The target was immunity protein 35 of a polymorphic toxin system from Nocardia.

Target sequence: MSESESTEHSGGDLRLARVYDARDRRGLPIIDRPPVDPQLHEALLTYLEAAPVVLAARSLDIDEFAPDDRDVPMNYRTDGTWIWSGSVPHYLRKHGLPPEPGLVDHIRARDFQLPEVDEHTKDRAVSVITGP

Starting nanobody binder, numbered sequentially along the chain: QVQLVESGGGLVQPGGSLRLSCAASGSISSFFYMGWYRQAPGEQRESVASMTSSGTTYYADSVKGRFTISRDNAKNTVALQMNSLKPEDTAVYYCHANLLRRGRSQQYWGQGTQVTVSS

Modelled complex:
Amino acid sequence: MSESESTEHSGGDLRLARVYDARDRRGLPIIDRPPVDPQLHEALLTYLEAAPVVLAARSLDIDEFAPDDRDVPMNYRTDGTWIWSGSVPHYLRKHGLPPEPGLVDHIRARDFQLPEVDEHTKDRAVSVITGP
Amino acid sequence: QVQLVESGGGLVQPGGSLRLSCAASGSISSFFYMGWYRQAPGEQRESVASMTSSGTTYYADSVKGRFTISRDNAKNTVALQMNSLKPEDTAVYYCHANLLRRGRSQQYWGQGTQVTVSS
């Protein structure tokens, strides 16, 4: 049995999106995902940046895809089903790097309509981000 | 400056075949994806096929089974084999890539190559 089994999250409702898929031998991020269709780009960004923030820090992080830049928001957002780092829309906007495909498919299936997210769900999202 | 250079377009009869090629010029470390989009007059640009650096491929439903994206032996070069071409495949085909250069990721578009399928 592998020791790396617990990606299971409570309720099955909240999934934390992976910013990248792996790192190579030199530590560089690997993104093995379909590119975002150009006609969906702005709608996807609007959704990803309009969802409520559930956790934030004042400081900015280093852009791993432009390491001289420190401009990545250190926050997390949720739509009640998924949770994503502010780096996700940042990398999409600046670098055209696709979000996790399951998240993109989810947003498309919602026709880009943000649901309302109640406070209980926001609290659950924080617990997922910070761990039990 | 990096440029994407397409080749292989042209005029072909329905049922015919064409092979497009796209090469990235300049000094690049690798790519996150390379692929093909197309645009017919009065239409929006649409995805046709793409390949990630690991070799995973993605296709539009309208071309599955007829088009094959592959990586040429040359680094950072991809090709699109287009078989059983139909008049509705007529479009300008654009190479698109997200390239990694000196640790920096950036998107690029080629100038486009015309594919015309007409009897």
């Amino acid at each position: 049995m592998s020791e790396s089994e617990s990606t299971e999250h409570s309720g099955g409702d909240l999934r934390l999106a992976r910013v990248y898929d792996a790192r190579d031998r030199r530590g560089l991020p690997i993104i093995d995902r379909p590119p975002v269709d150009p006609q969906l780009h702005e709608a996807l960004l609007t959704y990803l940046e309009a969802a409520p923030v559930v956790l934030a820090a004042r400081s900015l992080d280093i852009d791993e895809f432009a390491p001289d830049d420190r401009d990545v928001p250190m926050n997390y957002r949720t739509d009640g089903t998924w949770i994503w780092s502010g780096s996700v829309p940042h990398y999409l906007r600046k670098h055209g790097l696709p979000p996790e495909p399951g998240l993109v498919d989810h947003i498309r299936a919602r026709d880009f309509q943000l649901p309302e997210v109640d406070e209980h769900t926001k609290d659950r999202a924080v617990s997922v981000i910070t761990g039990p | 400056q990096v440029q994407l250079v397409e080749s292989g377009g042209g005029l072909v009869q329905p049922g015919g075949s064409l092979r497009l090629s796209c090469a990235a010029s300049g000094s690049i470390s690798s790519f996150f994806y390379m692929g093909w989009y197309r645009q017919a007059p009065g239409e929006q640009r649409e995805s046709v096929a793409s390949m990630t650096s690991s070799g995973t491929t993605y296709y539009a439903d309208s071309v599955k089974g007829r088009f094959t994206i592959s990586r040429d032996n040359a680094k950072n070069t991809v090709a699109l084999q287009m078989n059983s071409l139909k008049p509705e495949d007529t479009a300008v085909y654009y190479c698109h890539a997200n390239l990694l250069r000196r640790g920096r990721s950036q998107q690029y578009w080629g100038q486009g190559t015309q594919v015309t399928v007409s009897s």

All structures and binding outcomes here were computed rather than measured.

## Trial 1: position 58

The first substitution was tyrosine 58 to leucine in the binder's CDR2, where the tyrosine rested against target Arg33 and Pro34. Predicted association was strongly disfavored relative to the starting design, which remained the running best. The variant could not be placed reliably on the target. Leucine may have been a poor replacement for a flat ring lying against proline.

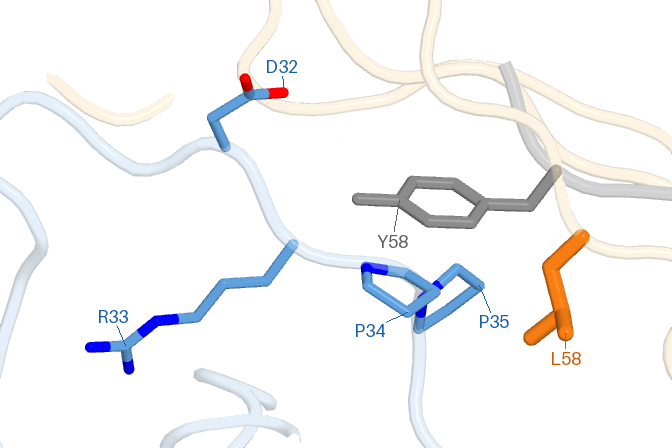
Tyrosine 58 to leucine, with the old side chain in gray, the new one in orange, and target Asp32, Arg33, Pro34 and Pro35 in blue. The close-ups each come from a single predicted structure, whose polar contacts are dashed; some don't hold up in repeat predictions, and the text doesn't count them.

## Trial 2: position 107

In CDR3, glutamine 107 to serine shortened a side chain that touched target His95 and Gly96. Computed binding was much weaker, and the substitution was dropped. No dependable bound structure emerged, but serine was plausibly too short to reach that part of the target.

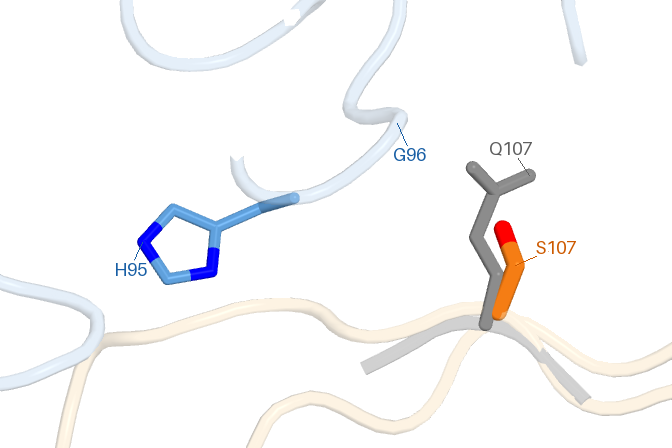
Glutamine 107 to serine, overlaid on the earlier pose beside target His95 and Gly96.

## Trial 3: position 32

Phenylalanine 32 to arginine replaced a CDR1 ring that sat against target Phe65 and Leu97. Predicted binding went down sharply, so phenylalanine stayed. The variant's placement was too uncertain to assign contacts. A likely cost was bringing a charged group, which prefers water, to a hydrophobic patch.

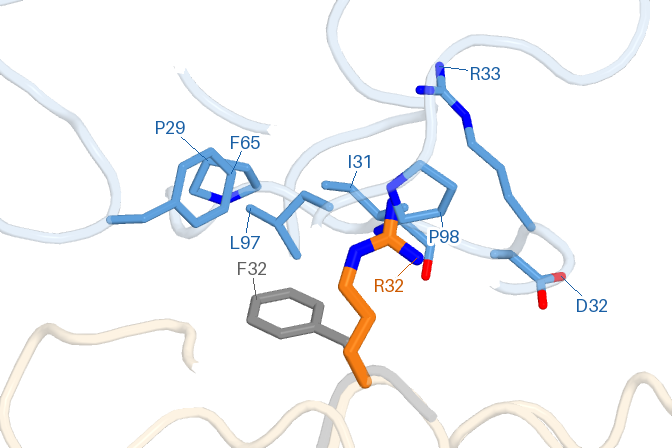
Phenylalanine 32 to arginine, overlaid on the earlier pose among target residues including Ile31, Phe65 and Leu97.

## Trial 4: position 52

Threonine 52 to isoleucine altered a CDR2 residue that both touched target Asp32 and hydrogen-bonded to it. Following this substitution, the binder was expected to bind far less tightly, and the running best was unchanged. No clear binding mode was found. Isoleucine is branched like threonine but has no hydroxyl, so it probably crowded the target's carboxylate while depriving it of a partner.

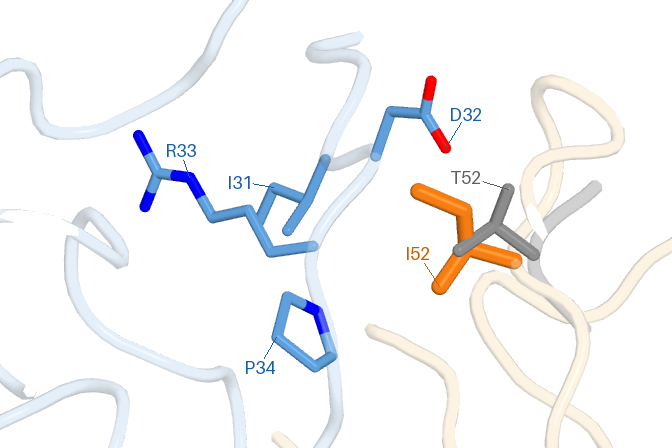
Threonine 52 to isoleucine, superimposed on the earlier pose near target Ile31, Asp32, Arg33 and Pro34.

## Trial 5: positions 32 and 58

This trial combined phenylalanine 32 to tyrosine with tyrosine 58 to phenylalanine. The old CDR1 ring touched target Phe65 and Leu97, and the old CDR2 ring touched target Arg33 and Pro34. Modelling suggested that the pair enhanced recognition of the target, and it became the running best.

Binder Tyr32 kept both neighbours and added target Ile31, while binder Phe58 held the same contacts without a hydroxyl. Binder Ser54 lost its hydrogen bond to target Asp32. Extending the packing while keeping both rings may have helped, although neither substitution could be credited separately.

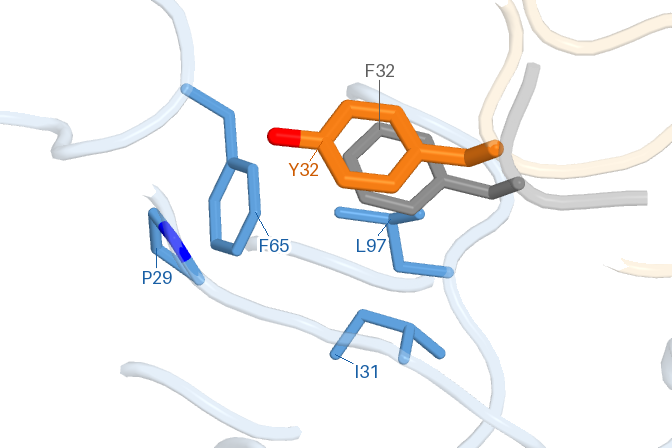
Phenylalanine 32 to tyrosine, with target Pro29, Ile31, Phe65 and Leu97.

## Trial 6: positions 52 and 98

Threonine 52 to glycine in CDR2 came with asparagine 98 to glycine in CDR3. The threonine hydrogen-bonded to target Asp32, and the asparagine to the backbone of target His95. For this binder, modelled association was heavily disfavored relative to the running best, and both substitutions were discarded. The complex had no trustworthy geometry. Removing the hydrogen-bonding side chains, loosening the loops with glycine, or both could have been responsible.

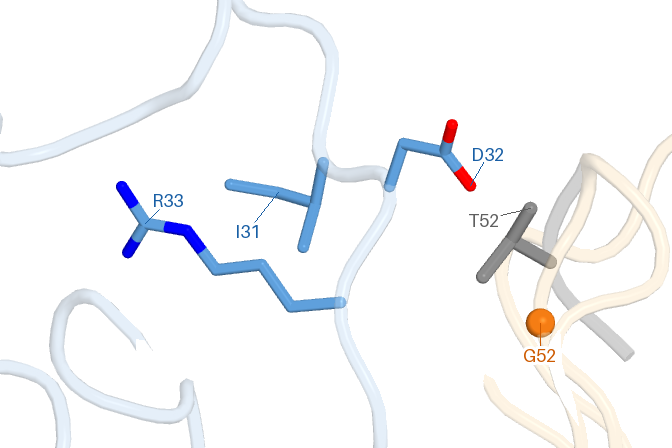
Threonine 52 to glycine, with target Ile31, Asp32 and Arg33.

## Trial 7: positions 33 and 56

The substitutions were tyrosine 33 to aspartate in CDR1 and threonine 56 to isoleucine in CDR2. The tyrosine hydrogen-bonded to the backbone of target Gly96, and the threonine touched and hydrogen-bonded to target Asp32. The calculation gave much weaker binding, so neither was kept. Without a reliable structure the cause stayed open, though trading a large ring for a short acid and removing a hydroxyl beside target Asp32 were both plausible costs.

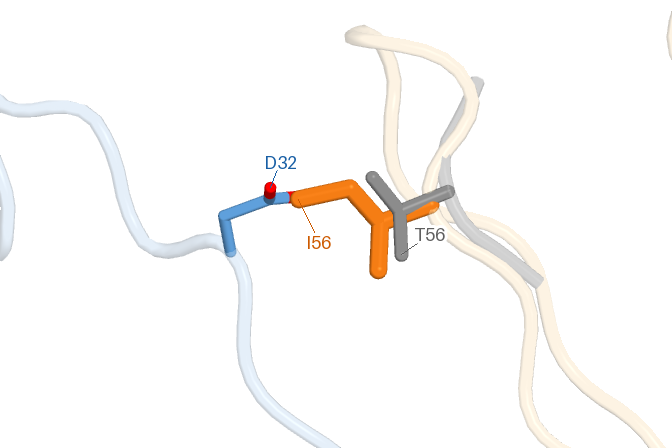
Threonine 56 to isoleucine, overlaid on the earlier pose next to target Asp32.

## Trial 8: positions 50 and 103

Serine 50 to isoleucine was paired with glycine 103 to isoleucine. The CDR2 serine lay against target Pro35, while the CDR3 glycine only grazed target Phe65, Ala66 and Pro67. Predicted binding fell steeply, and the running best stood. The variant found no convincing position on the target. Added bulk may have crowded target Pro35, or CDR3 may have needed glycine's backbone freedom.

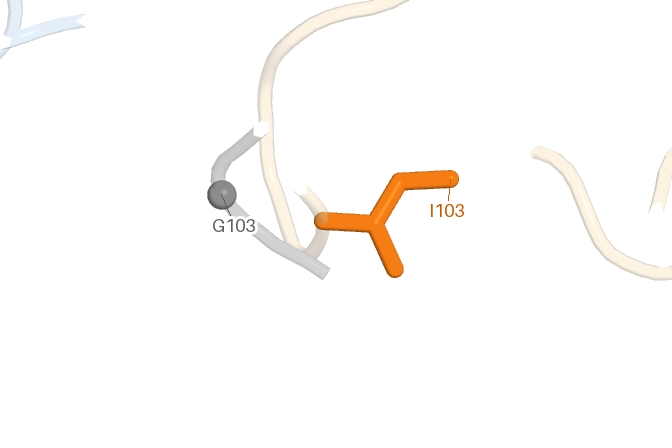
Glycine 103 to isoleucine, with no target residue close enough to be drawn.

## Trial 9: position 53

Serine 53 to arginine changed a CDR2 residue that had no consistent contact with the target. With this substitution, the binder was predicted to bind more tightly, and it became the running best.

The arginine formed a salt bridge with target Asp24, lay against target Leu28 and hydrogen-bonded to the backbone of target Pro29. Binder Tyr33 gained contacts with target Ile31 and Pro98 and a hydrogen bond to the backbone of target Arg33, while binder Ser50 lost touch with target Pro35. The long, positive side chain probably helped by reaching an acid that serine could not.

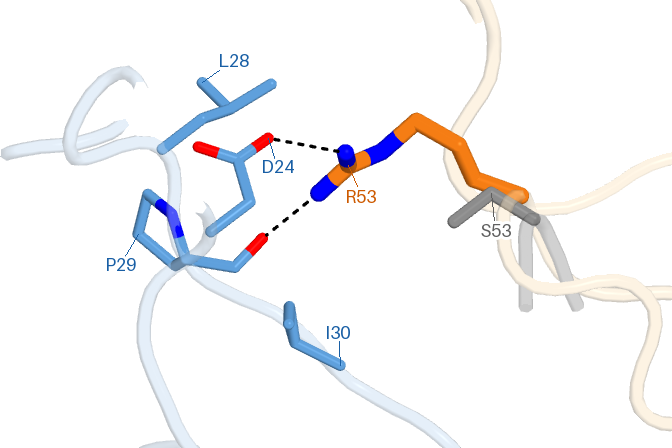
Serine 53 to arginine, with target Asp24, Leu28, Pro29 and Ile30.

## Trial 10: position 54

Serine 54 to tryptophan enlarged a CDR2 residue that, in the running best, again hydrogen-bonded to target Asp32. The model suggested that this greatly hindered recognition, and it was not carried forward.

The tryptophan spread across target Ile30, Ile31 and Asp32, and some packing was gained elsewhere. However, binder Arg53 lost target Asp24 and Leu28, and binder Tyr33 lost target Ile31. Accommodating the bulky ring apparently cost its neighbours more than the new packing returned.

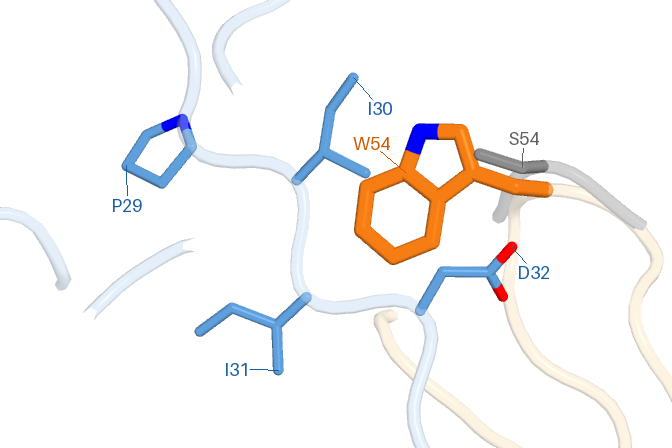
Serine 54 to tryptophan, with target Pro29, Ile30, Ile31 and Asp32.

## Trial 11: positions 56 and 103

Threonine 56 to isoleucine was tried with glycine 103 to proline. The threonine rested on target Asp32, and the glycine skimmed the target loop from Phe65 to Pro67. Predicted association was strongly disfavored relative to the running best, and the pair was dropped.

The isoleucine still touched target Asp32, and the proline brushed target Ala66. Binder Tyr33, Arg53 and Leu100 lost their respective contacts with target Ile31, Pro29 and Leu28. Losses across the CDRs suggested a subtly altered fit, which either substitution could have caused.

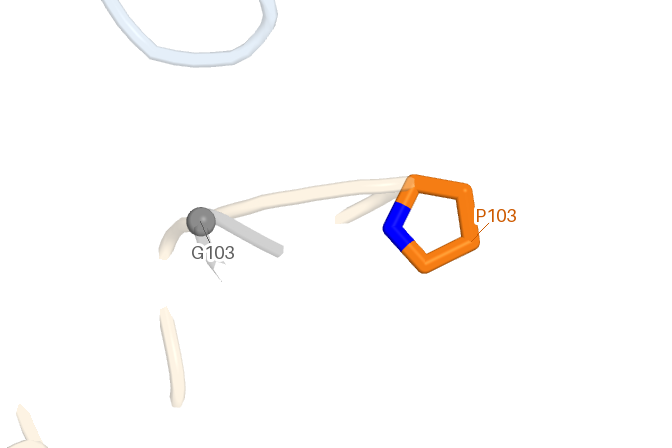
Glycine 103 to proline, with the old binder overlaid on the new pose and no target residue near enough to draw.

## Trial 12: position 32

Tyrosine 32 to aspartate removed a CDR1 ring that touched target Phe65 in the running best. Computed binding was far weaker, so tyrosine was retained. The aspartate made no lasting contact, and binder Arg53 lost target Asp24, Leu28 and Pro29, despite some new packing elsewhere. Since arginine had also fared badly here, the hydrophobic patch seemed to prefer an aromatic ring to either charge.

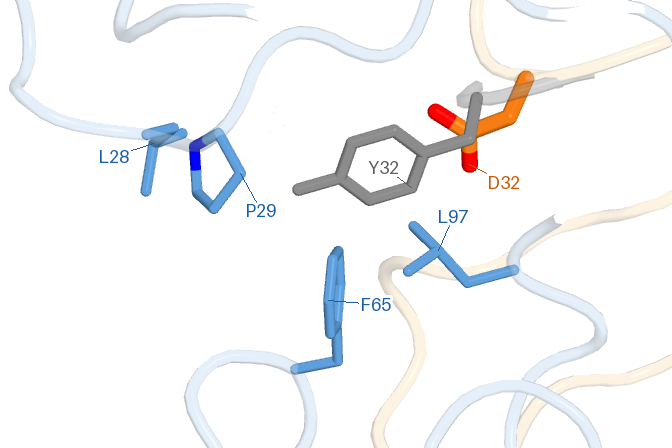
Tyrosine 32 to aspartate, with target Leu28, Pro29, Phe65 and Leu97.

## Trial 13: position 107

Glutamine 107 to leucine changed a CDR3 residue lying against target His95. Predicted binding went down, and glutamine stayed. The leucine touched target His95 and Gly96, so the contacts did not explain the decline. Taken with the larger loss for serine, the result hinted that both glutamine's length and its polar amide mattered.

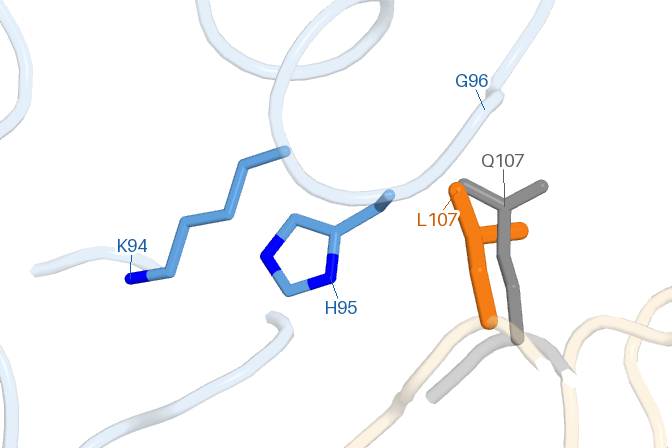
Glutamine 107 to leucine, with target Lys94, His95 and Gly96.

## Trial 14: positions 100 and 104

CDR3 received leucine 100 to tyrosine and arginine 104 to isoleucine. The leucine touched target Leu28. The arginine touched target Ala66 and formed a salt bridge with target Asp69, although it also sat near the positive target Lys94. Following these substitutions, the binder was expected to bind much less tightly, and neither was adopted.

The new residues kept the packing on target Leu28 and Ala66, but the salt bridge disappeared and binder Tyr33 lost target Ile31. The bridge may have been worth more than relief from charge repulsion, though the new tyrosine could also have contributed.

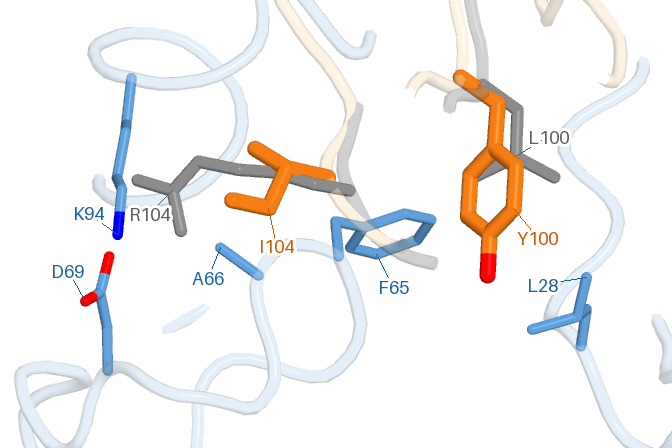
Arginine 104 to isoleucine and leucine 100 to tyrosine, with target Leu28, Phe65, Ala66, Asp69 and Lys94.

## Trial 15: position 54

Serine 54 to leucine replaced a CDR2 side chain that hydrogen-bonded to target Asp32. Modelling indicated enhanced recognition of the target, and this variant became the running best.

The leucine gave up the hydrogen bond and settled against target Ile30 and Asp32. Binder Tyr32 regained target Ile31 and Leu97, and binder Ser50 regained target Pro35, while binder Thr56 lost its packing against target Asp32. Binder Arg53 lost target Leu28 and Pro29 but kept its salt bridge. Leucine seemed large enough to cover hydrophobic surface without disrupting that bridge as tryptophan had.

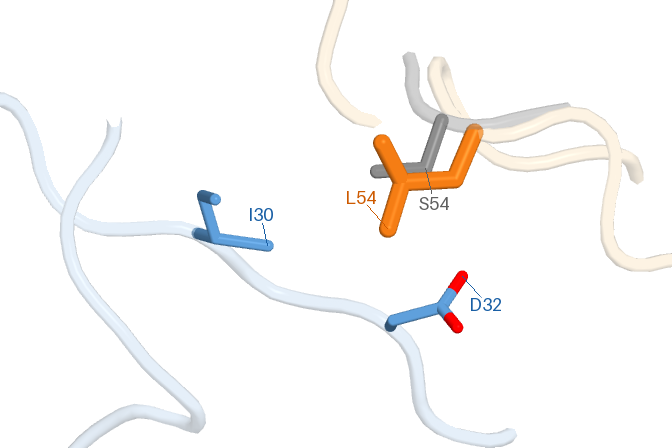
Serine 54 to leucine, with target Ile30 and Asp32.

## Trial 16: positions 58 and 100

Phenylalanine 58 to tryptophan accompanied leucine 100 to tryptophan. The phenylalanine lay along target Arg33, Pro34 and Pro35, and the leucine touched target Leu28. Computed association was heavily disfavored relative to the running best, so both were set aside. No bound arrangement could be assigned with confidence. One or both sites may have lacked room for tryptophan.

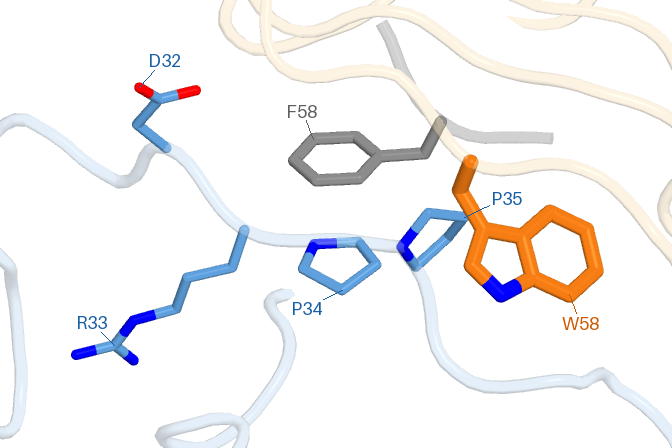
Phenylalanine 58 to tryptophan, with target Asp32, Arg33, Pro34 and Pro35.

## Trial 17: positions 33 and 53

Tyrosine 33 to isoleucine was combined with arginine 53 to isoleucine. The tyrosine touched target Ile31, Pro35 and Pro98 and hydrogen-bonded to the backbone of target Arg33, while the arginine paired with target Asp24. Computed binding was weaker, and the running best was kept.

Binder Ile33 retained only target Pro35, and binder Ile53 had no stable partner. The binder shifted, its Tyr32 leaving target Phe65 and Leu97 for the backbone of target Arg33, and its Leu100 meeting target Phe65 and His95. The rearrangement probably compensated only partly for the missing ring and salt bridge.

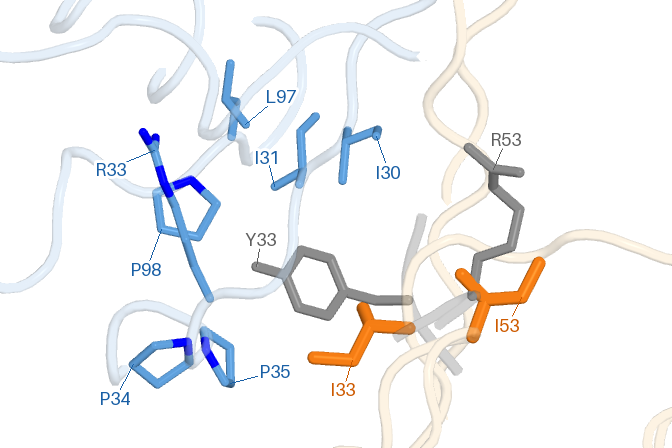
Tyrosine 33 to isoleucine and arginine 53 to isoleucine, with target residues including Ile31, Arg33, Pro35 and Pro98.

## The resulting design

The overall best came from trial 15 and was predicted to bind far better than the starting design. It carried phenylalanine 32 to tyrosine, serine 53 to arginine, serine 54 to leucine and tyrosine 58 to phenylalanine.

Final sequence: QVQLVESGGGLVQPGGSLRLSCAASGSISSFYYMGWYRQAPGEQRESVASMTRLGTTFYADSVKGRFTISRDNAKNTVALQMNSLKPEDTAVYYCHANLLRRGRSQQYWGQGTQVTVSS

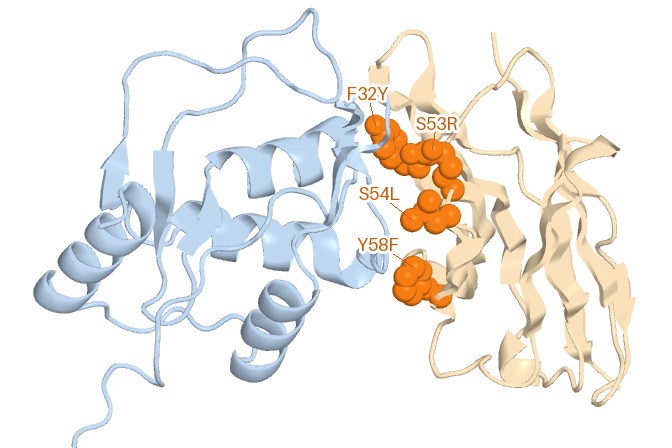
The whole final complex, with the target in pale blue, the binder in pale orange and the side chains that differ from the start as orange spheres.

## What the predictions favored

The predictions favored aromatic rings at binder positions 32, 33 and 58. Tyr32 covered target Ile31, Phe65 and Leu97, Tyr33 combined packing with a hydrogen bond to the target backbone, and Phe58 followed target Arg33 to Pro35. In CDR2, they favored a small hydroxyl-bearing residue at 52 for target Asp32, arginine at 53 for target Asp24, and a medium-sized hydrophobic residue at 54 for target Ile30. In CDR3, glutamine at 107 suited target His95 better than serine or leucine.

Paired substitutions gave less direct support for keeping binder Tyr33, Ser50, Thr56, Asn98, Leu100, Gly103 and Arg104, the last bridging to target Asp69. The clearest things to avoid in the binder were a charge at 32, isoleucine at 52, tryptophan at 54, leucine at 58 and serine at 107. Added hydrophobic bulk improved predicted binding only where it left the neighbouring rings and salt bridges engaged.